The binder covered a face of β-sheet, and the loops along its edge, on a cupin type-2 domain-containing protein from Burkholderiales. This surface offered a patch of aliphatic side chains bordered by tyrosines, serines and glutamates.

Target sequence: MDAARKQGQSGAVYDIVSRVRLVEERNYRVTQITMQGDQRSPWHVHTEIEDLFYITAGVLRITQHNPPETREIHAGESFSIQAKRPHFIEVADKRTVSFLLIQGYGQCDFNVVEDPNQPMTNGDT

Starting binder: DRVEFALGVYRKVASLFYDSPELFTPEQTENLVDSFRGFAIRQLVRRFGVPEGEARAKIARVDERLAAARR

Computed backbone of the complex, before any changes:
Amino acid sequence: MDAARKQGQSGAVYDIVSRVRLVEERNYRVTQITMQGDQRSPWHVHTEIEDLFYITAGVLRITQHNPPETREIHAGESFSIQAKRPHFIEVADKRTVSFLLIQGYGQCDFNVVEDPNQPMTNGDT
Amino acid sequence: DRVEFALGVYRKVASLFYDSPELFTPEQTENLVDSFRGFAIRQLVRRFGVPEGEARAKIARVDERLAAARR
């Protein structure tokens, strides 16, 4: 497997409780995900697809940039991330969150990026 | 045709939600399908340039077929 696919397949990019692919098409994916504790994705971006999150249990915290935005999405709620916006997801309360992730319509890529909030010069202070 | 393919994906995925009672309660299924319908309409408009009224009509026809299949 190439390095880009390793980032999304076995939890090699980040640890999660489970990932179950319900639909796998070239330009569309539906995945059931459970995360717990301090688990989070890296900062990443999709070039073509949008993400639709639907939370079935718990609370998911989603942080985006361009512009910066943080949201907590509760069970029964949904939230969309447009293509080309850097983001990461995390468990909001160090407990467990379960959600459905719908991705489309387009190339389902996963491009890890640097944290856009890091200053160019890290102070020694 | 990208529009026809997207409508086929919508039908398949929405069918999955209705056909997965072990994963979703009836209330969750209703909320999920409503959210997904909005997402699908937005994709037709934003990605494929379909006028909003036409996009809604195309999705509504798929919804009618889904309802018919469940009867």
């Amino acid at each position: 497997m190439d390095a880009a696919r390793k980032q999304g397949q076995s939890g090699a990019v980040y640890d999660i409780v489970s990932r179950v692919r319900l639909v796998e098409e070239r330009n569309y994916r539906v995945t059931q995900i459970t995360m717990q504790g301090d688990q989070r994705s890296p900062w990443h971006v999709h070039t073509e697809i949008e993400d639709l999150f639907y939370i079935t249990a718990g609370v998911l915290r989603i942080t985006q940039h361009n512009p910066p935005e943080t949201r907590e999405i509760h069970a029964g709620e949904s939230f969309s991330i447009q293509a080309k916006r850097p983001h990461f997801i995390e468990v909001a309360d160090k407990r467990t969150v379960s959600f459905l992730l719908i991705q489309g319509y387009g190339q389902c890529d996963f491009n890890v990026v640097e944290d856009p909030n890091q200053p160019m010069t890290n102070g020694d202070t | 045709d990208r529009v026809e393919f997207a409508l086929g994906v919508y039908r398949k995925v929405a069918s999955l939600f209705y056909d997965s009672p072990e994963l979703f309660t009836p209330e969750q299924t209703e909320n999920l399908v409503d959210s997904f319908r909005g997402f699908a309409i937005r994709q037709l408009v934003r990605r494929f340039g379909v006028p909003e009224g036409e996009a809604r009509a195309k999705i509504a026809r798929v919804d009618e077929r889904l309802a018919a299949a469940r009867r």

Every structure and binding effect described here was computed, and none was measured.

The binder laid two helices on the sheet. From the first, V9, V13 and F17 reached target Y28, V23, V30, L100 and I102. The second ran from target Y54 across L52 to E50 and Y105. Each mutant was made from the baseline, the best design up to that point.

With F5->Y, computed binding went up. Binder F5, early in the first helix, had rested against target Y105, whereas the tyrosine only grazed E25, R26 and N27. A hydroxyl may suit that polar edge, but such faint contacts did not explain the gain. This mutant became the baseline.

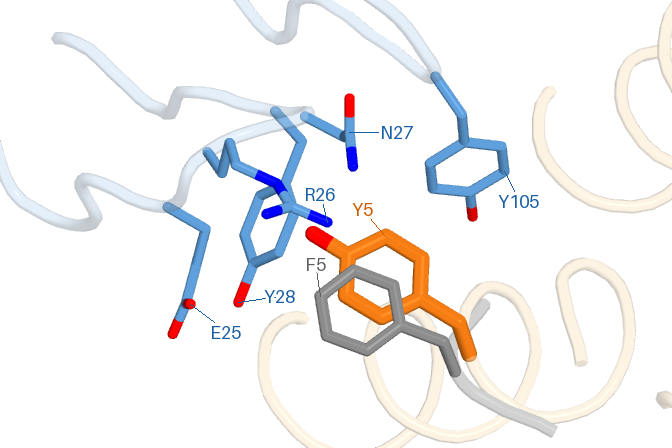
F5->Y near target E25, R26, N27 and Y105, with the old side chain gray, the new one orange and target residues blue. Throughout, dashed lines are the polar contacts of just the one model drawn; the text counts only contacts that most of the models share.

Q43->R/R47->W, in the second helix, was predicted to bind far more weakly. Binder R43 kept the glutamine's hydrogen bonds to the target backbone at G104 and Y105 and paired with E50, but binder R46 lost its own salt bridge to E50. The tryptophan gave up R47's salt bridge to target E48 and its bond to the Y105 backbone. Trading a charge for a bulky ring beside these acidic residues may have been costly, though either substitution could have been responsible.

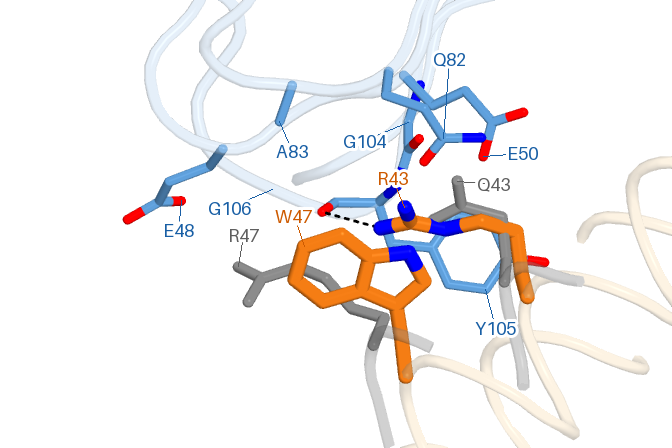
Q43->R/R47->W with target E48, E50, G104 and Y105.

R42->Y/F48->A left predicted affinity about the same. Binder position 42 exchanged a hydrogen bond to target S80 for bonds to E50 and Q82, while the alanine lost F48's contact with Y105. Gains and losses may have cancelled, or neither side chain mattered much.

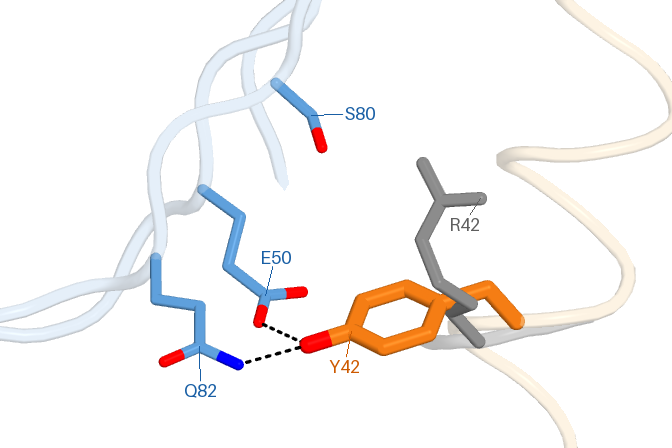
R42->Y with target E50, S80 and Q82.

Computed binding went down with Q43->N/R46->M. The shorter asparagine still reached target Y105 but no longer bonded to E50 or G104, and the uncharged methionine could not replace R46's salt bridge. Target E50 thus lost two partners at once, a plausible cause that could not be assigned to either substitution alone.

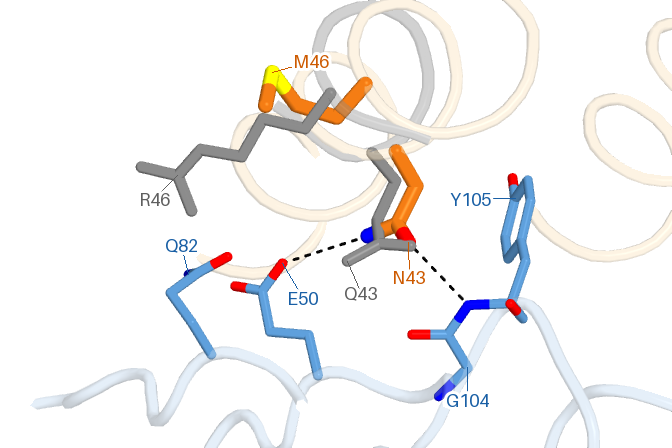
Q43->N/R46->M with target E50, Q82, G104 and Y105.

Y5->W was predicted to be harmless. The larger ring lay against target N27, Y28 and Y105, but binder Q28 lost its hydrogen bonds to Y54 and T56, and Q43 its bond to G104. The extra packing brought no net advantage, and the baseline kept its tyrosine.

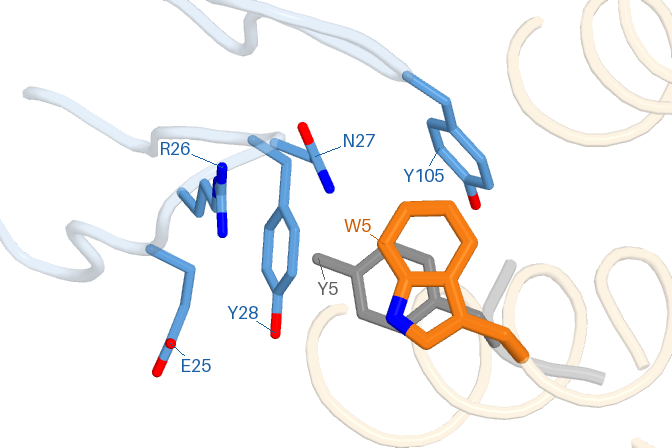
Y5->W with target N27, Y28 and Y105.

Predicted affinity was higher for N31->S/S35->A, on the second helix. Binder N31 had simply leaned on target Y54, and the serine added a hydrogen bond to it. The alanine gave up S35's bond to target S78, barely reaching that residue and L52. The new bond may have helped, as may alanine's preference for helices, and both substitutions were carried forward.

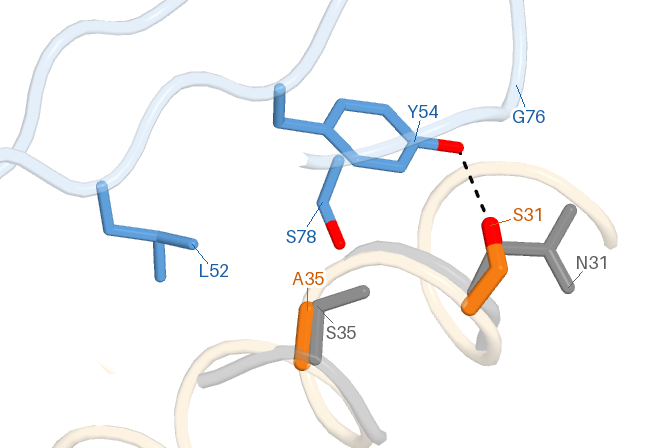
N31->S/S35->A with target L52, Y54 and S78.

L32->M/R46->Q proved far inferior by the score. Methionine sat against target Y54 and L100 just as the leucine had, while glutamine dropped the salt bridge to E50. Binder F17 also slipped off target V30, and Q28 lost a bond to Y54. A flexible methionine might seat the helix less firmly, but this mutant could not separate that from the lost charge.

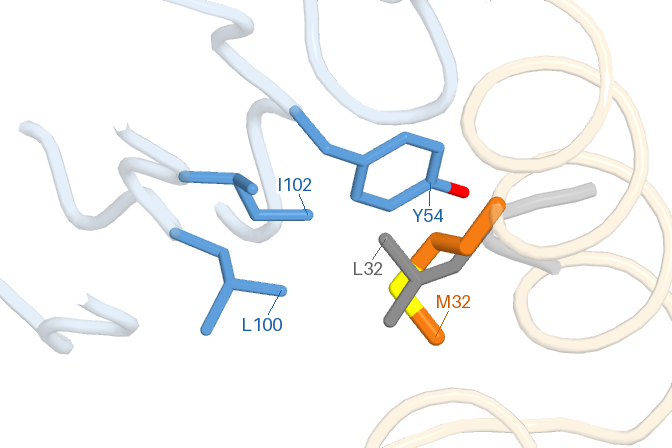
L32->M with target Y54, L100 and I102.

Computed binding hardly moved with L16->F/G38->A. At the end of the first helix, phenylalanine made fuller contact with target L22 and V23, but binder V13 lost V23, so the ring seemed mostly to redistribute the packing. Binder position 38 had no lasting contact with the target in either form.

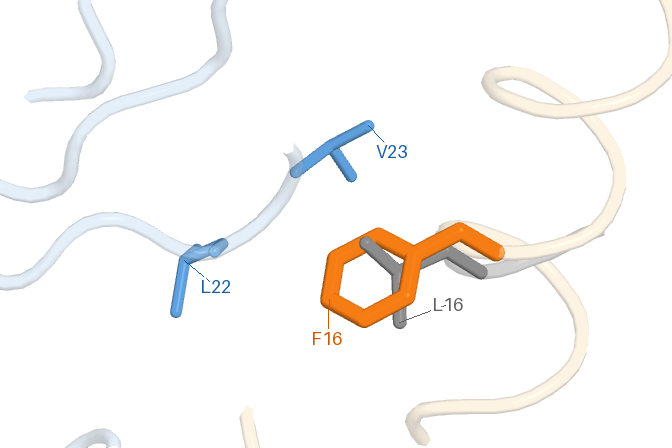
L16->F with target L22 and V23.

A6->L/L16->E was predicted to bind more weakly. Binder L6 reached target Y28, which the alanine had not, and E16 lay against V23. Placing a carboxylate on a hydrophobic side chain probably carried a desolvation cost, although the added bulk at position 6 could also have contributed.

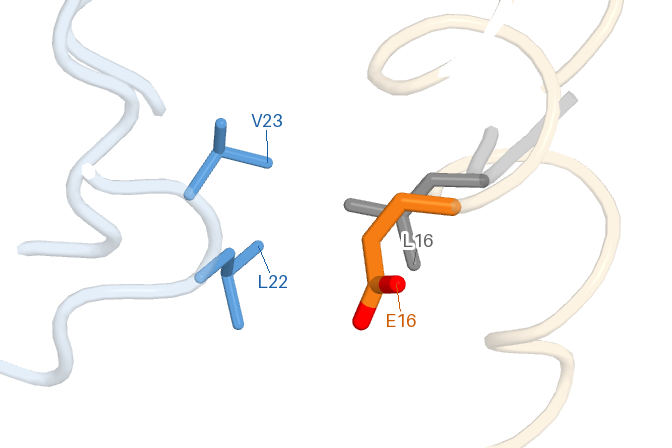
L16->E with target L22 and V23.

A40->E/R47->K raised computed binding. Binder A40 had made no stable contact, but glutamate was long enough to lie against target Y28 and Y105 and hydrogen-bond to both. The lysine replaced R47's salt bridge to target E48 with a bond to that residue's backbone, and rested on Y105. Tyrosine hydroxyls are good partners for a carboxylate, making E40 an attractive but unproven explanation. Both substitutions entered the baseline.

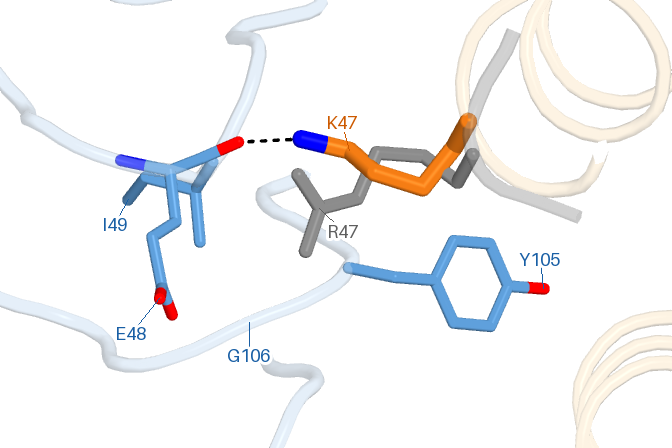
R47->K with target E48, I49 and Y105.

Predicted affinity was much lower with A35->L/F39->I. Binder F39, in the middle of the second helix, had spanned target E50, D51, L52, S80 and I102, whereas isoleucine only brushed L52. The leucine did settle against L52 and S78, but binder Q28 and S31 lost their bonds to Y54. The missing ring probably left a gap, and the larger residue at 35 may have nudged the helix.

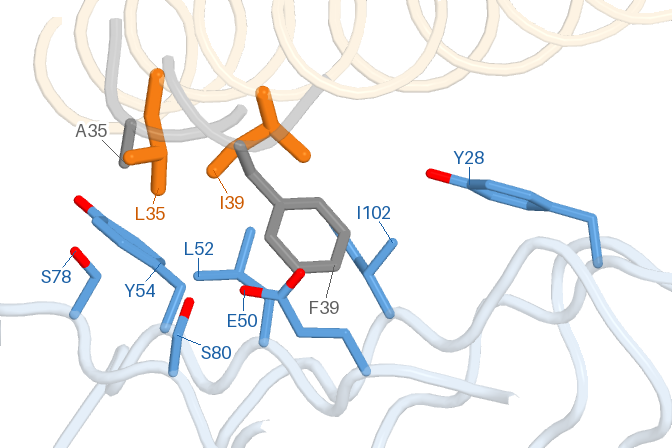
A35->L/F39->I with target E50, L52, S78, S80 and I102.

A6->G/F39->D was predicted to be harmful. Glycine kept the backbone hydrogen bond to target Y105 but lost the alanine's packing there. Of the phenylalanine's partners, aspartate packed only against L52, and it brought a negative charge close to target E50. This again suggested a need for the broad ring, though glycine could also have loosened the first helix.

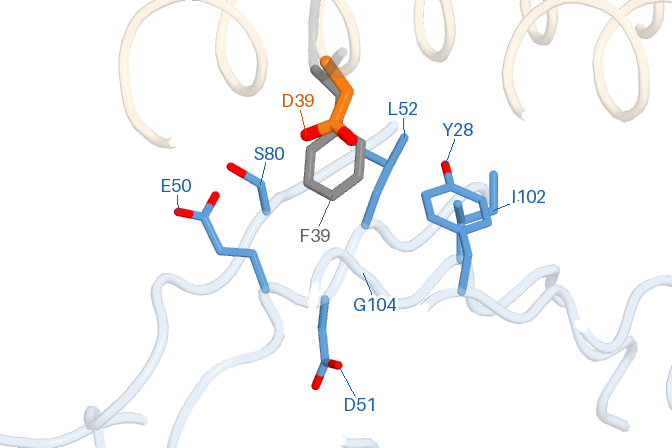
F39->D with target E50, L52, S80 and I102.

E40->I/Q43->V was roughly level with the baseline by the score. Isoleucine lost the hydrogen bonds to both target tyrosines, and valine kept only the contact with Y105. Binder Y5 meanwhile shifted toward target R26 and Y28, perhaps compensating. The polar contacts of E40 and Q43 therefore looked dispensable, which cautioned against crediting E40 alone for the earlier gain.

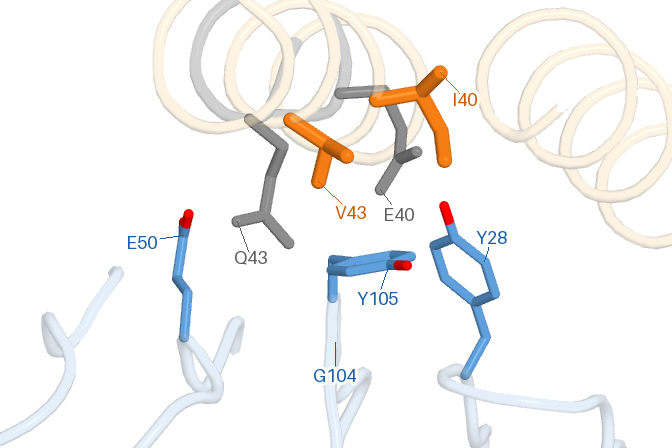
E40->I/Q43->V with target Y28, E50, G104 and Y105.

R46->Q on its own made little difference to predicted affinity. The glutamine scarcely reached target E50 and Q82, but binder R42, one turn away, took over the salt bridge to E50. This pointed toward L32->M as the trouble in the earlier pair, with the caveat that the baseline had since changed.

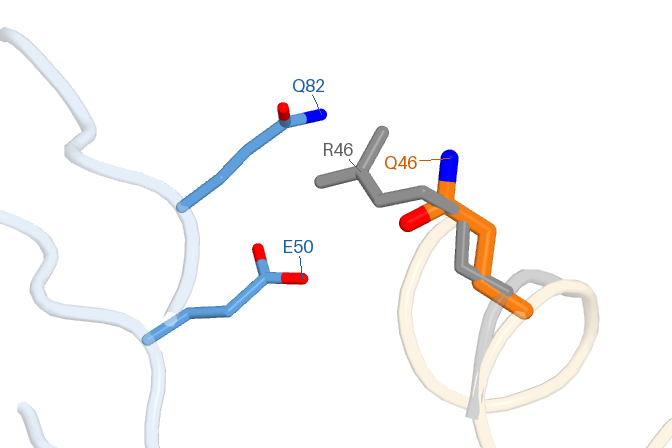
R46->Q with target E50 and Q82.

Y5->W/F17->I was predicted to bind about as tightly as the baseline. Tryptophan lay on target Y105, as the tyrosine by then did. Isoleucine lost F17's contacts with L100 and I102, but binder F24, L32 and F36 also served that patch and may have been enough to cover it.

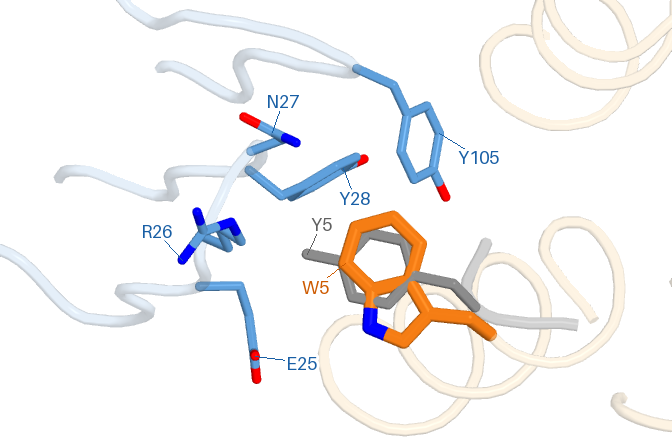
Y5->W with target N27, Y28 and Y105.

With Q43->D, computed binding went down. Aspartate stayed against target Y105 but lost the contact with E50 and the bond to the G104 backbone. Valine had shed the same contacts without a net penalty, albeit in a double mutant, so the likelier cause was a negative charge near E50.

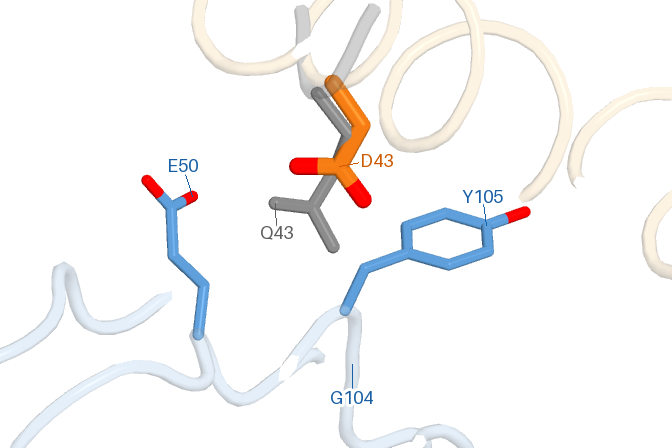
Q43->D with target E50, G104 and Y105.

Predicted affinity was essentially unchanged by L16->A/F24->L. The alanine let go of target L22, and the leucine, in the loop between the helices, kept L100 but lost T56. Binder K12 and V13 picked up contacts nearby, and this end of the interface appeared to tolerate smaller nonpolar side chains.

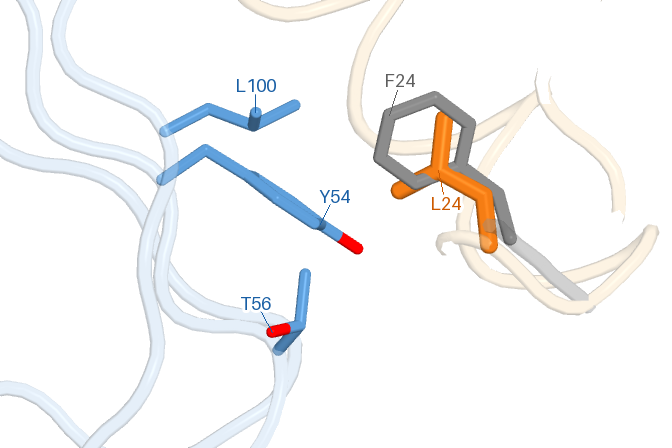
F24->L with target Y54, T56 and L100.

The best design overall was F5->Y/N31->S/S35->A/A40->E/R47->K. It was predicted to bind far more tightly than the starting binder, with a confidently modelled interface.

Final binder: DRVEYALGVYRKVASLFYDSPELFTPEQTESLVDAFRGFEIRQLVRKFGVPEGEARAKIARVDERLAAARR

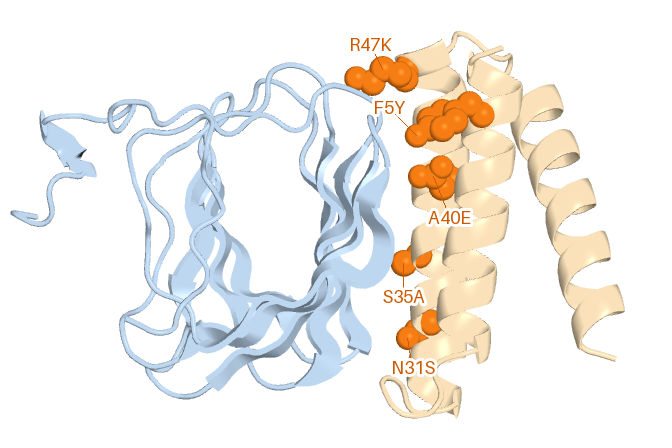
The final complex, with the target pale blue, the binder pale orange and the side chains that differ from the start as orange spheres.

The predictions favored a hydrophobic center on the second helix: a broad aromatic ring at binder position 39 over target L52 and I102, and leucine at 32 against Y54 and L100. Small side chains suited the neighboring positions, with serine at 31 bonding to target Y54 and alanine at 35. Around target Y28 and Y105, they favored tyrosine or tryptophan at binder position 5, and glutamate at 40 together with lysine at 47. Near target E50, they accepted glutamine or valine at 43, with a salt bridge supplied from either 42 or 46. Binder positions 16, 17 and 24 tolerated other nonpolar residues.

The clearest thing to avoid was an acid at binder position 43. On the weaker evidence of paired substitutions, the predictions also disfavored replacing F39, an acid at 16, methionine at 32, a bulky residue at 35, and arginine at 43 combined with tryptophan at 47.